The surface covered by this nanobody lay across several strands and loops of a cupin from Bacillota. It was a mixed surface, with exposed valine, leucine and aromatic side chains set among glutamates and a lysine. No binder described here was made or assayed, and the structures and binding effects alike are predictions.

Target sequence: MKFFRFSKDTGQSVERYESRSVIYSRIAQTFTPARIGFMYVEPEGIIGIHEAPTPQLFLVVQGEGWIRRQSNAKVVITTGEGVFFDKGELHESGSVLGMTCIIVQSDEFNSQIIVL

Starting nanobody sequence: QVQLVETGGGLVQAGGSLRLSCVASGGVSGILSMGWFRQAPGKERDFVAGIRWSDNSTYYQDSVKGRFTISRDNAKNTVYLQMNSLKPEDTAVYYCKASLATGGPLAGLEEVWGRGTLVTVSS

Structure prediction before any mutation:
Amino acid sequence: MKFFRFSKDTGQSVERYESRSVIYSRIAQTFTPARIGFMYVEPEGIIGIHEAPTPQLFLVVQGEGWIRRQSNAKVVITTGEGVFFDKGELHESGSVLGMTCIIVQSDEFNSQIIVL
Amino acid sequence: QVQLVETGGGLVQAGGSLRLSCVASGGVSGILSMGWFRQAPGKERDFVAGIRWSDNSTYYQDSVKGRFTISRDNAKNTVYLQMNSLKPEDTAVYYCKASLATGGPLAGLEEVWGRGTLVTVSS
């Protein structure tokens, strides 16, 4: 799995169309159909350990949570951070006080991800 | 190492109020959140209320919404649980919990529990 940032500090100012005070942070491009969903993790919520069914992006847009691979160590993930999972990667996630995530699944990505 | 000490438990009649306090001490940098759980005899610990350190957002179990209020004192690393309109079903040991990020980027999550304080609500 690969951790990355998409927070405002990773973005670039938008100058086209007479835009003002707008920053765009590029994450990825898909080459096959994508499925996109929101995941609302409530306080003490857990997404149980499983294999990623496709390559997927896990994007935290509100709150903070944790990601766990095959070990007992939980890694903190917060707003403006994401994880890329290859197909078949075992992972577990959760949040102490809740988080909102965007999930993007596609068979093929071309990502421009800033590694943490 | 972070340590949590709860105070404020006791015996109260139904309809009454109590205020719990939890003081965090030791290596308190990196706190992400603090909150309260409760455990009635023979039951699992249940989430009651929590407060996020970054923006002071508060969260409540549905059964306590409108009756309980969580708050914090930033200067003292202390959280409070004001419990109003208490019911016999609120009887439990109340535990303080803190979660912390340890280290820099890709920080580990650490969770710490207090010893608990008993709240008994009589009819």

Residues are numbered sequentially along each chain, without an antibody numbering scheme. In the starting model, the binder's CDR3 ran alongside target residues K74 to V76 and hydrogen bonded to their backbone. Binder residues S33, F47 and Y59 gathered around target L97. Binder F37 and K97 met target E44, while binder R52 formed a salt bridge with target E64. Each variant was built on the best design so far and compared with it.

The first variant carried A107G in CDR3, where alanine made a backbone hydrogen bond with target V76. The mutation was predicted to be harmless but brought no gain, and it was not kept. Glycine made the same bond, as one might expect of an interaction that needs no side chain.

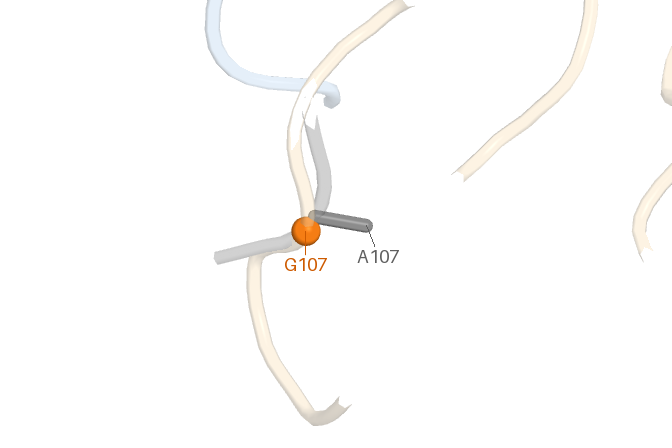
A107G is shown with no target residue close enough to draw; in the close-ups, the old side chain is gray, the new one orange and target residues blue. The close-ups each come from a single predicted structure, whose polar contacts are dashed; some don't hold up in repeat predictions, and the text doesn't count them.

S33D+G50I changed a CDR1 serine that rested against target L97 and a CDR2 glycine that only grazed it. Predicted binding was weaker, and the variant could not be placed reliably on the target. A charge beside the leucine or added bulk at position 50 could have been responsible, but the two effects were not separated.

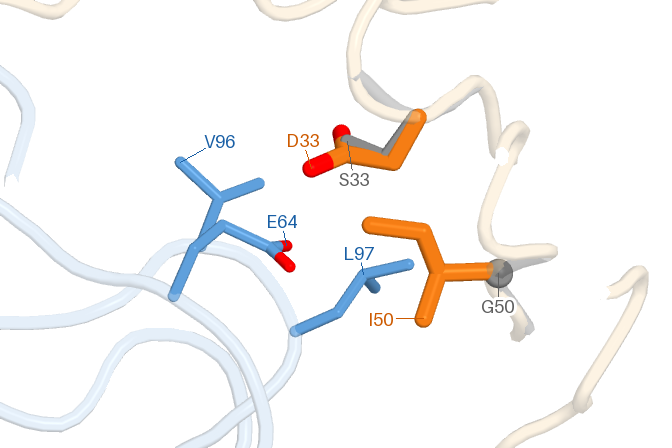
S33D+G50I, overlaid on the earlier design's pose, is shown with target E64, V96 and L97.

E111D shortened a CDR3 glutamate that formed a salt bridge with target K74 while lying near the like charge of target E44. This variant came out behind in the prediction, and its placement was uncertain. Aspartate has the same charge but one methylene less, so it may have struggled to reach the lysine.

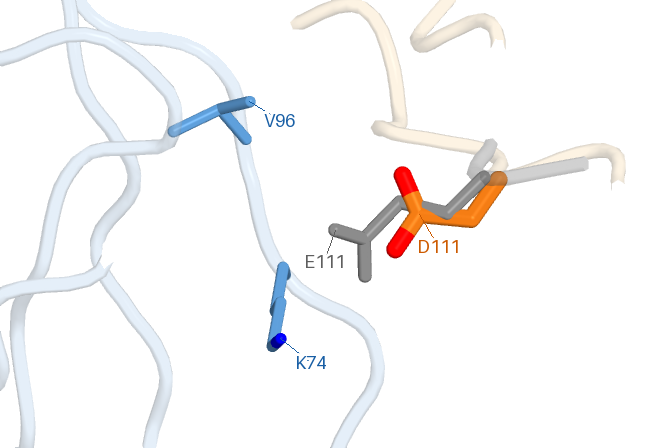
E111D is shown with target K74 and V96.

S33T added a methyl group to the serine lying against target L97. It was predicted to weaken binding, and no dependable model of the complex emerged. Threonine preserves the hydroxyl but branches next to the backbone, which suggested that the position had little room to spare.

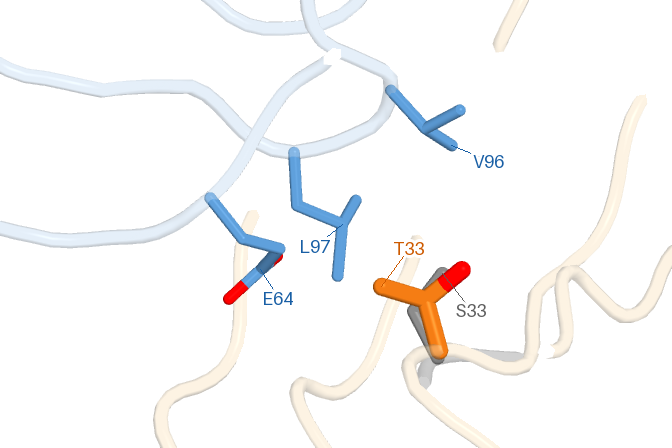
S33T is shown with target E64, V96 and L97.

L32R+P105F replaced a CDR1 leucine that packed on target V76 and a CDR3 proline with no consistent target contact. The pair was predicted to be advantageous and became the best design so far. Binder R32 formed a salt bridge with target E64, while binder R52 lost its own bridge to that residue. The new F105 lay against target F3, F4, R5 and E81. A broad ring can cover both nonpolar groups and the hydrocarbon stems of charged side chains, so the enlarged interface was a plausible source of the gain. Neither mutation was tried alone, however, and the credit belonged to the pair.

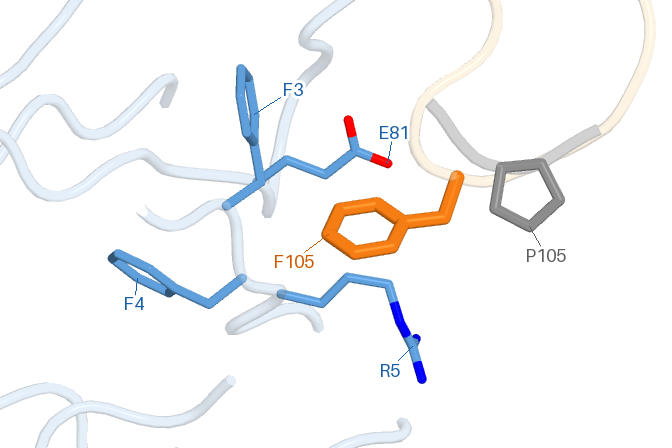
P105F is shown with target F3, F4, R5 and E81.

Next door in CDR3, L106Y altered a leucine that sat against target F3 and V75. The prediction put this variant behind. Tyrosine touched the same residues, so the contacts alone did not explain the loss. Its rigid ring and polar hydroxyl may have suited this nonpolar spot less well.

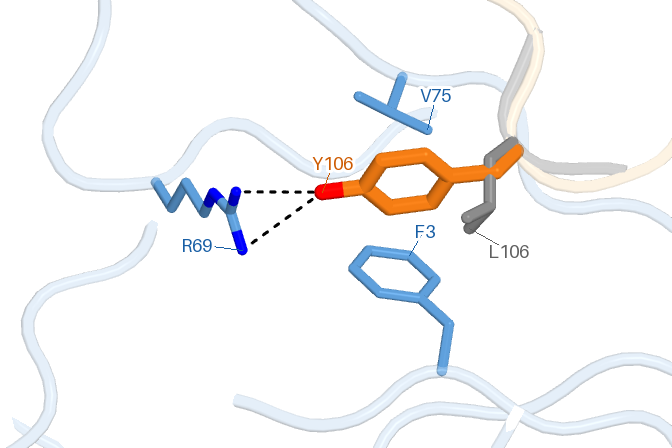
L106Y is shown with target F3, R69 and V75.

I51V trimmed a CDR2 isoleucine that had only marginal contact with target L97. The mutation was predicted to be tolerated, with essentially no change, and the best design so far retained isoleucine. Valine brushed L97 in the same way and, being another branched hydrophobic residue, probably filled much the same role.

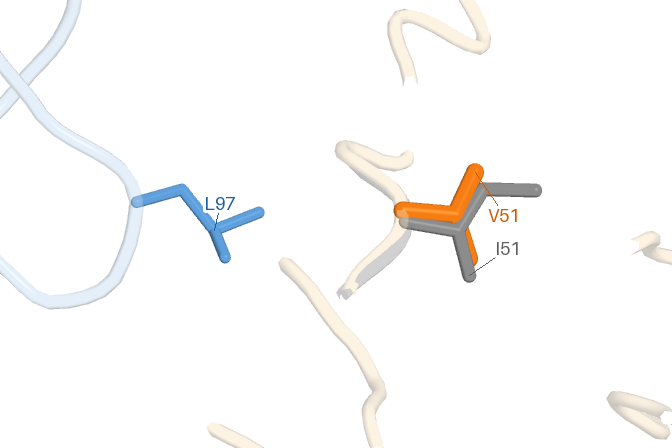
I51V is shown with target L97.

F105E put a carboxylate in place of the ring that covered target F3, F4, R5 and E81. It was predicted to be very damaging, and the binder no longer had a well-defined position on the target. Although target R5 offered an opposite charge, target E81 offered a like one, and the aromatic surface was gone. The patch appeared to favor nonpolar coverage over a possible ion pair.

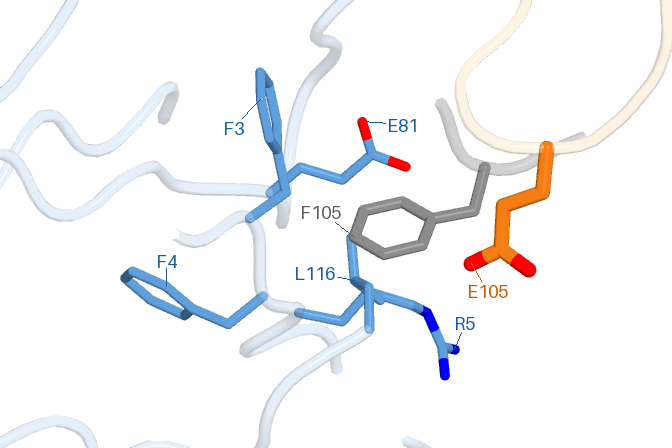
F105E is shown with target F3, F4, R5, E81 and L116.

L106I+E111W changed both the leucine against target F3 and V75 and the glutamate paired with target K74. Predicted binding was much weaker, and the arrangement of the complex was uncertain. Tryptophan could not have preserved the salt bridge, and isoleucine moved a branch closer to the loop's backbone. Either change, or both, might have disturbed CDR3.

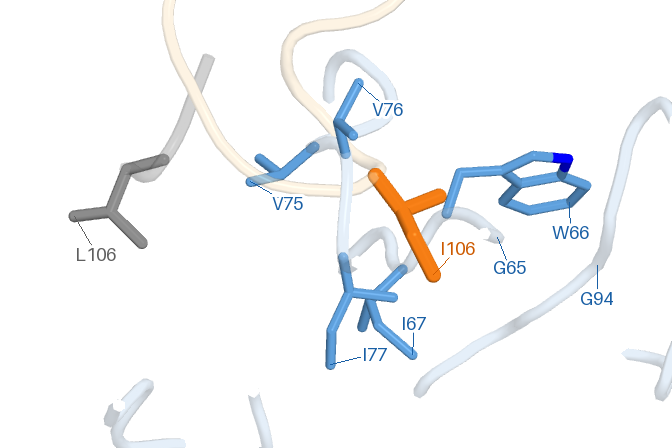
L106I, from the variant overlaid on the earlier design's pose, is shown with target G65, W66, I67, V75, V76, I77 and G94.

In Y59R+L109Y, the CDR2 tyrosine being replaced had packed on target P43 and L97. The CDR3 leucine had nestled against target W66, K74 and V76, with a backbone hydrogen bond to K74. This variant came out far behind in the prediction and gave no trustworthy binding geometry. It brought a charge to one largely nonpolar patch and a bigger side chain to another, leaving the share of each unresolved.

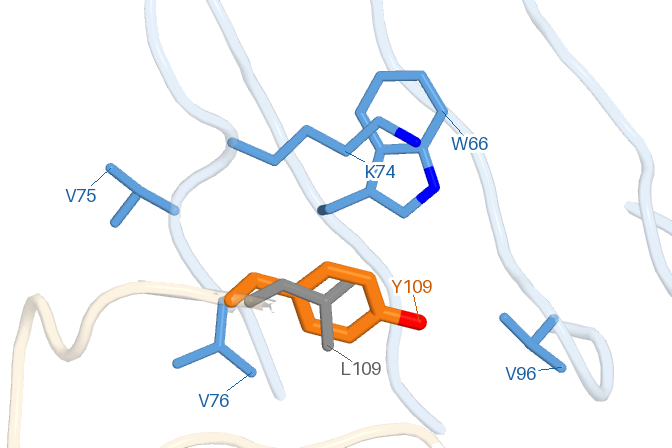
L109Y is shown with target W66, K74, V75, V76 and V96.

R52N shortened a CDR2 arginine that by then made only light contact with target G63, E64, L97 and G98. The mutation was predicted to be harmful. Asparagine kept just a faint contact with L97, and binder F47 stopped packing on that leucine. Even without its salt bridge, the long arginine may have helped to seat the neighboring residues, or supplied a useful positive charge near target E64.

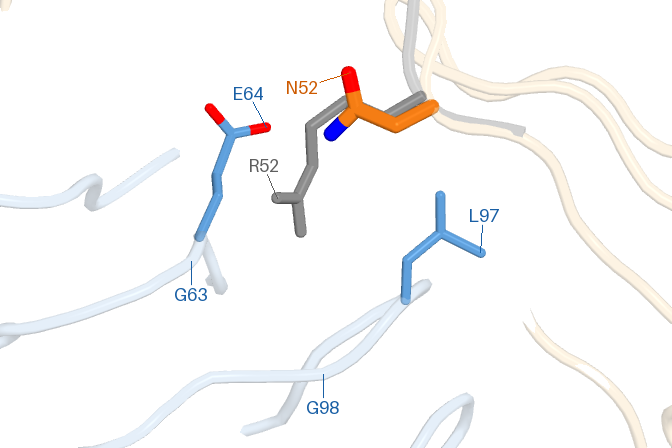
R52N is shown with target G63, E64, L97 and G98.

I51G removed the side chain of the isoleucine that skimmed target L97. Binding was predicted to weaken, although the slight contact with L97 remained. The explanation may have lain within the nanobody, where this position usually faces the core. Valine could have maintained that support for CDR2, whereas glycine would have left a gap.

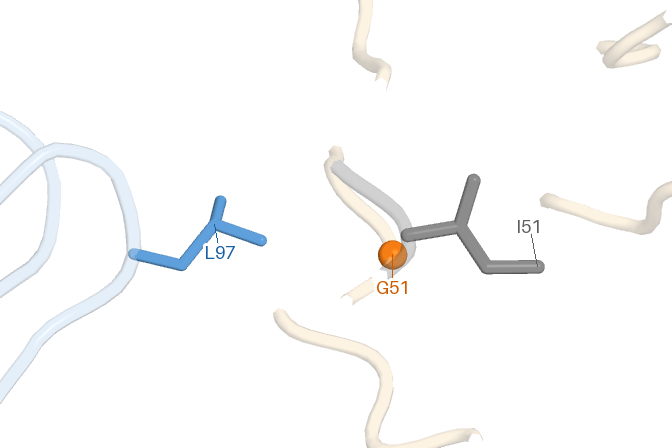
I51G is shown with target L97.

Y59L+F105I exchanged two aromatic residues for aliphatic ones: the tyrosine on target P43 and L97, and the phenylalanine on target F3, F4, R5 and E81. The combination was predicted to weaken binding greatly, and its contacts could not be modelled with confidence. Both replacements were hydrophobic, so the result suggested that size or a flat ring mattered at one or both sites.

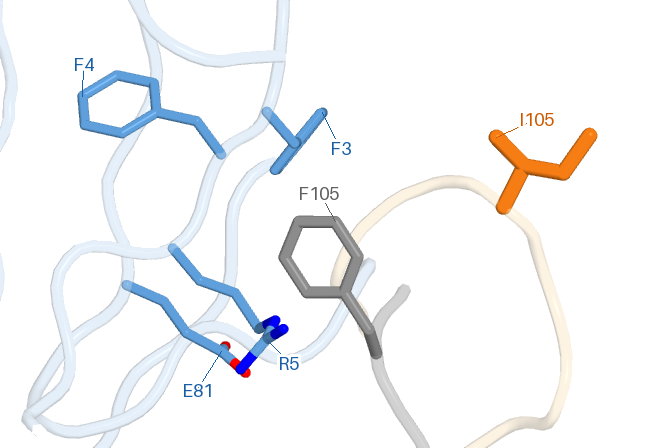
F105I, from the variant overlaid on the earlier design's pose, is shown with target F3, F4, R5 and E81.

L109F changed only the leucine lodged against target W66, K74 and V76. It was predicted to be highly damaging, with no reliable placement of the binder. Phenylalanine is nonpolar too, but larger and less adaptable in shape. A poor fit here could also have pulled the backbone away from its hydrogen bond with target K74.

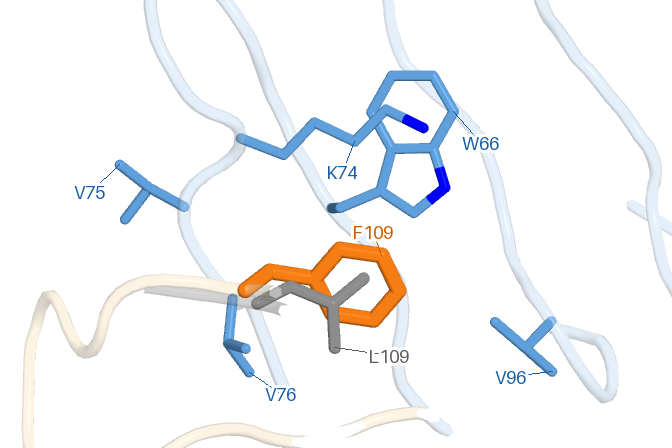
L109F is shown with target W66, K74, V75, V76 and V96.

S99A removed the hydroxyl from a CDR3 serine that packed on target V96. This mutation was predicted to be helpful and joined L32R+P105F in the best design so far. Alanine kept the same contact. A valine side chain offers no hydrogen bond to make up for the water a hydroxyl loses on burial, so a plain methyl group was probably the better neighbor.

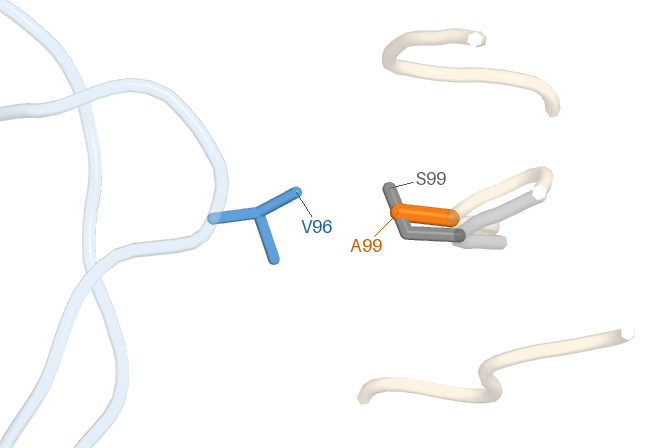
S99A is shown with target V96.

L109G stripped away the side chain that contacted target W66, K74 and V76. The variant fell far behind in the prediction and lacked a convincing bound structure. Glycine would have removed the packing and loosened the loop. Taken with the phenylalanine result, this pointed to a site closely matched to leucine's size and shape.

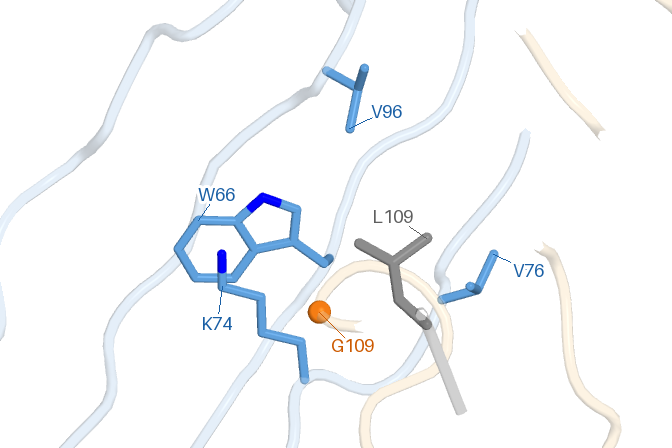
L109G, overlaid on the earlier design's pose, is shown with target W66, K74 and V96.

E111D was then tried in the design carrying L32R+P105F+S99A, where the glutamate still paired with target K74 and lay near target E44. This time predicted binding was far weaker. Aspartate made only a glancing contact with K74 and no salt bridge, supporting the inference that the acid needed the full reach of glutamate.

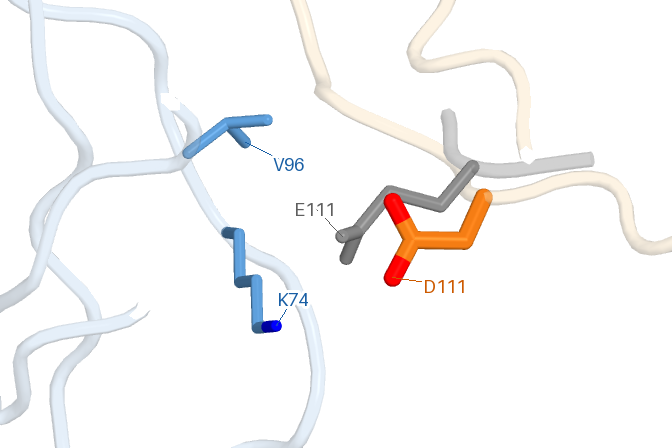
E111D is shown with target K74 and V96.

G108I added a side chain to a CDR3 glycine that had scarcely touched target K74 and V76. It was predicted to strengthen binding and was carried forward. Isoleucine packed against target A73 and V75, apparently using nonpolar surface that glycine had left uncovered. Its branched side chain also favors an extended backbone, which may have steadied this stretch between the hydrogen bonds made by binder A107 and L109.

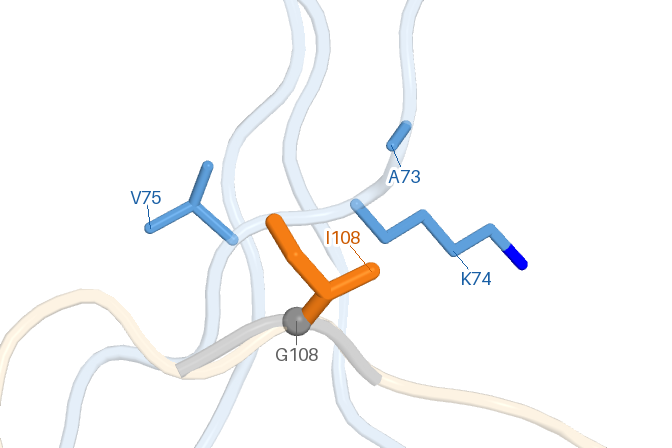
G108I is shown with target A73, K74 and V75.

The best design overall was therefore L32R+S99A+P105F+G108I. It came out far ahead of the starting nanobody in the prediction, and its interface was modelled with confidence.

Final nanobody sequence: QVQLVETGGGLVQAGGSLRLSCVASGGVSGIRSMGWFRQAPGKERDFVAGIRWSDNSTYYQDSVKGRFTISRDNAKNTVYLQMNSLKPEDTAVYYCKAALATGGFLAILEEVWGRGTLVTVSS

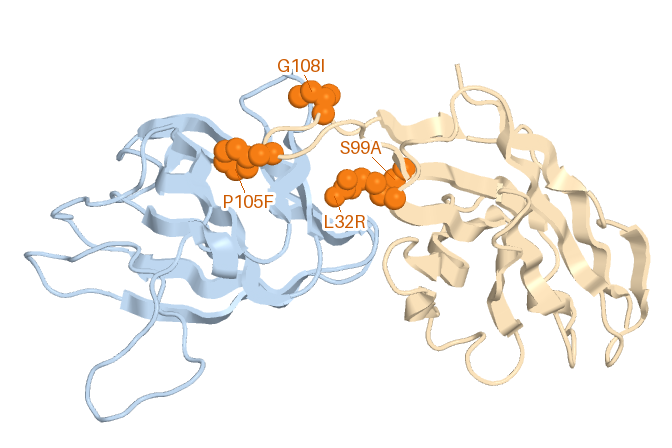
The whole final complex is shown with the target in pale blue, the binder in pale orange and the side chains that differ from the start as orange spheres.

Taken together, the predictions favored a binder whose CDR3 laid well-fitted hydrophobic side chains along the target while keeping backbone hydrogen bonds to target K74 and V76. On the binder, this meant phenylalanine at 105 over target F3, F4, R5 and E81, leucine at 106 against target F3 and V75, and isoleucine at 108 against target A73 and V75. Position 109 called for leucine against target W66, K74 and V76, and position 99 for a small nonpolar residue against target V96. Position 107 accepted alanine or glycine.

Around target P43 and L97, the models retained the binder's aromatic F47 and Y59, and favored a small serine at 33, a long arginine at 52 and a branched hydrophobic residue at 51. Salt bridges linked binder E111 to target K74, binder R32 to target E64, and binder K97 to target E44, although R32 was introduced only alongside F105 and binder K97 was never varied. The predictions argued against an acid at 105, tyrosine at 106, an aromatic ring or glycine at 109, a shorter acid at 111, a larger residue at 33, asparagine at 52 and glycine at 51. They favored covering the target's exposed nonpolar surface while preserving the size and reach of side chains that already fitted.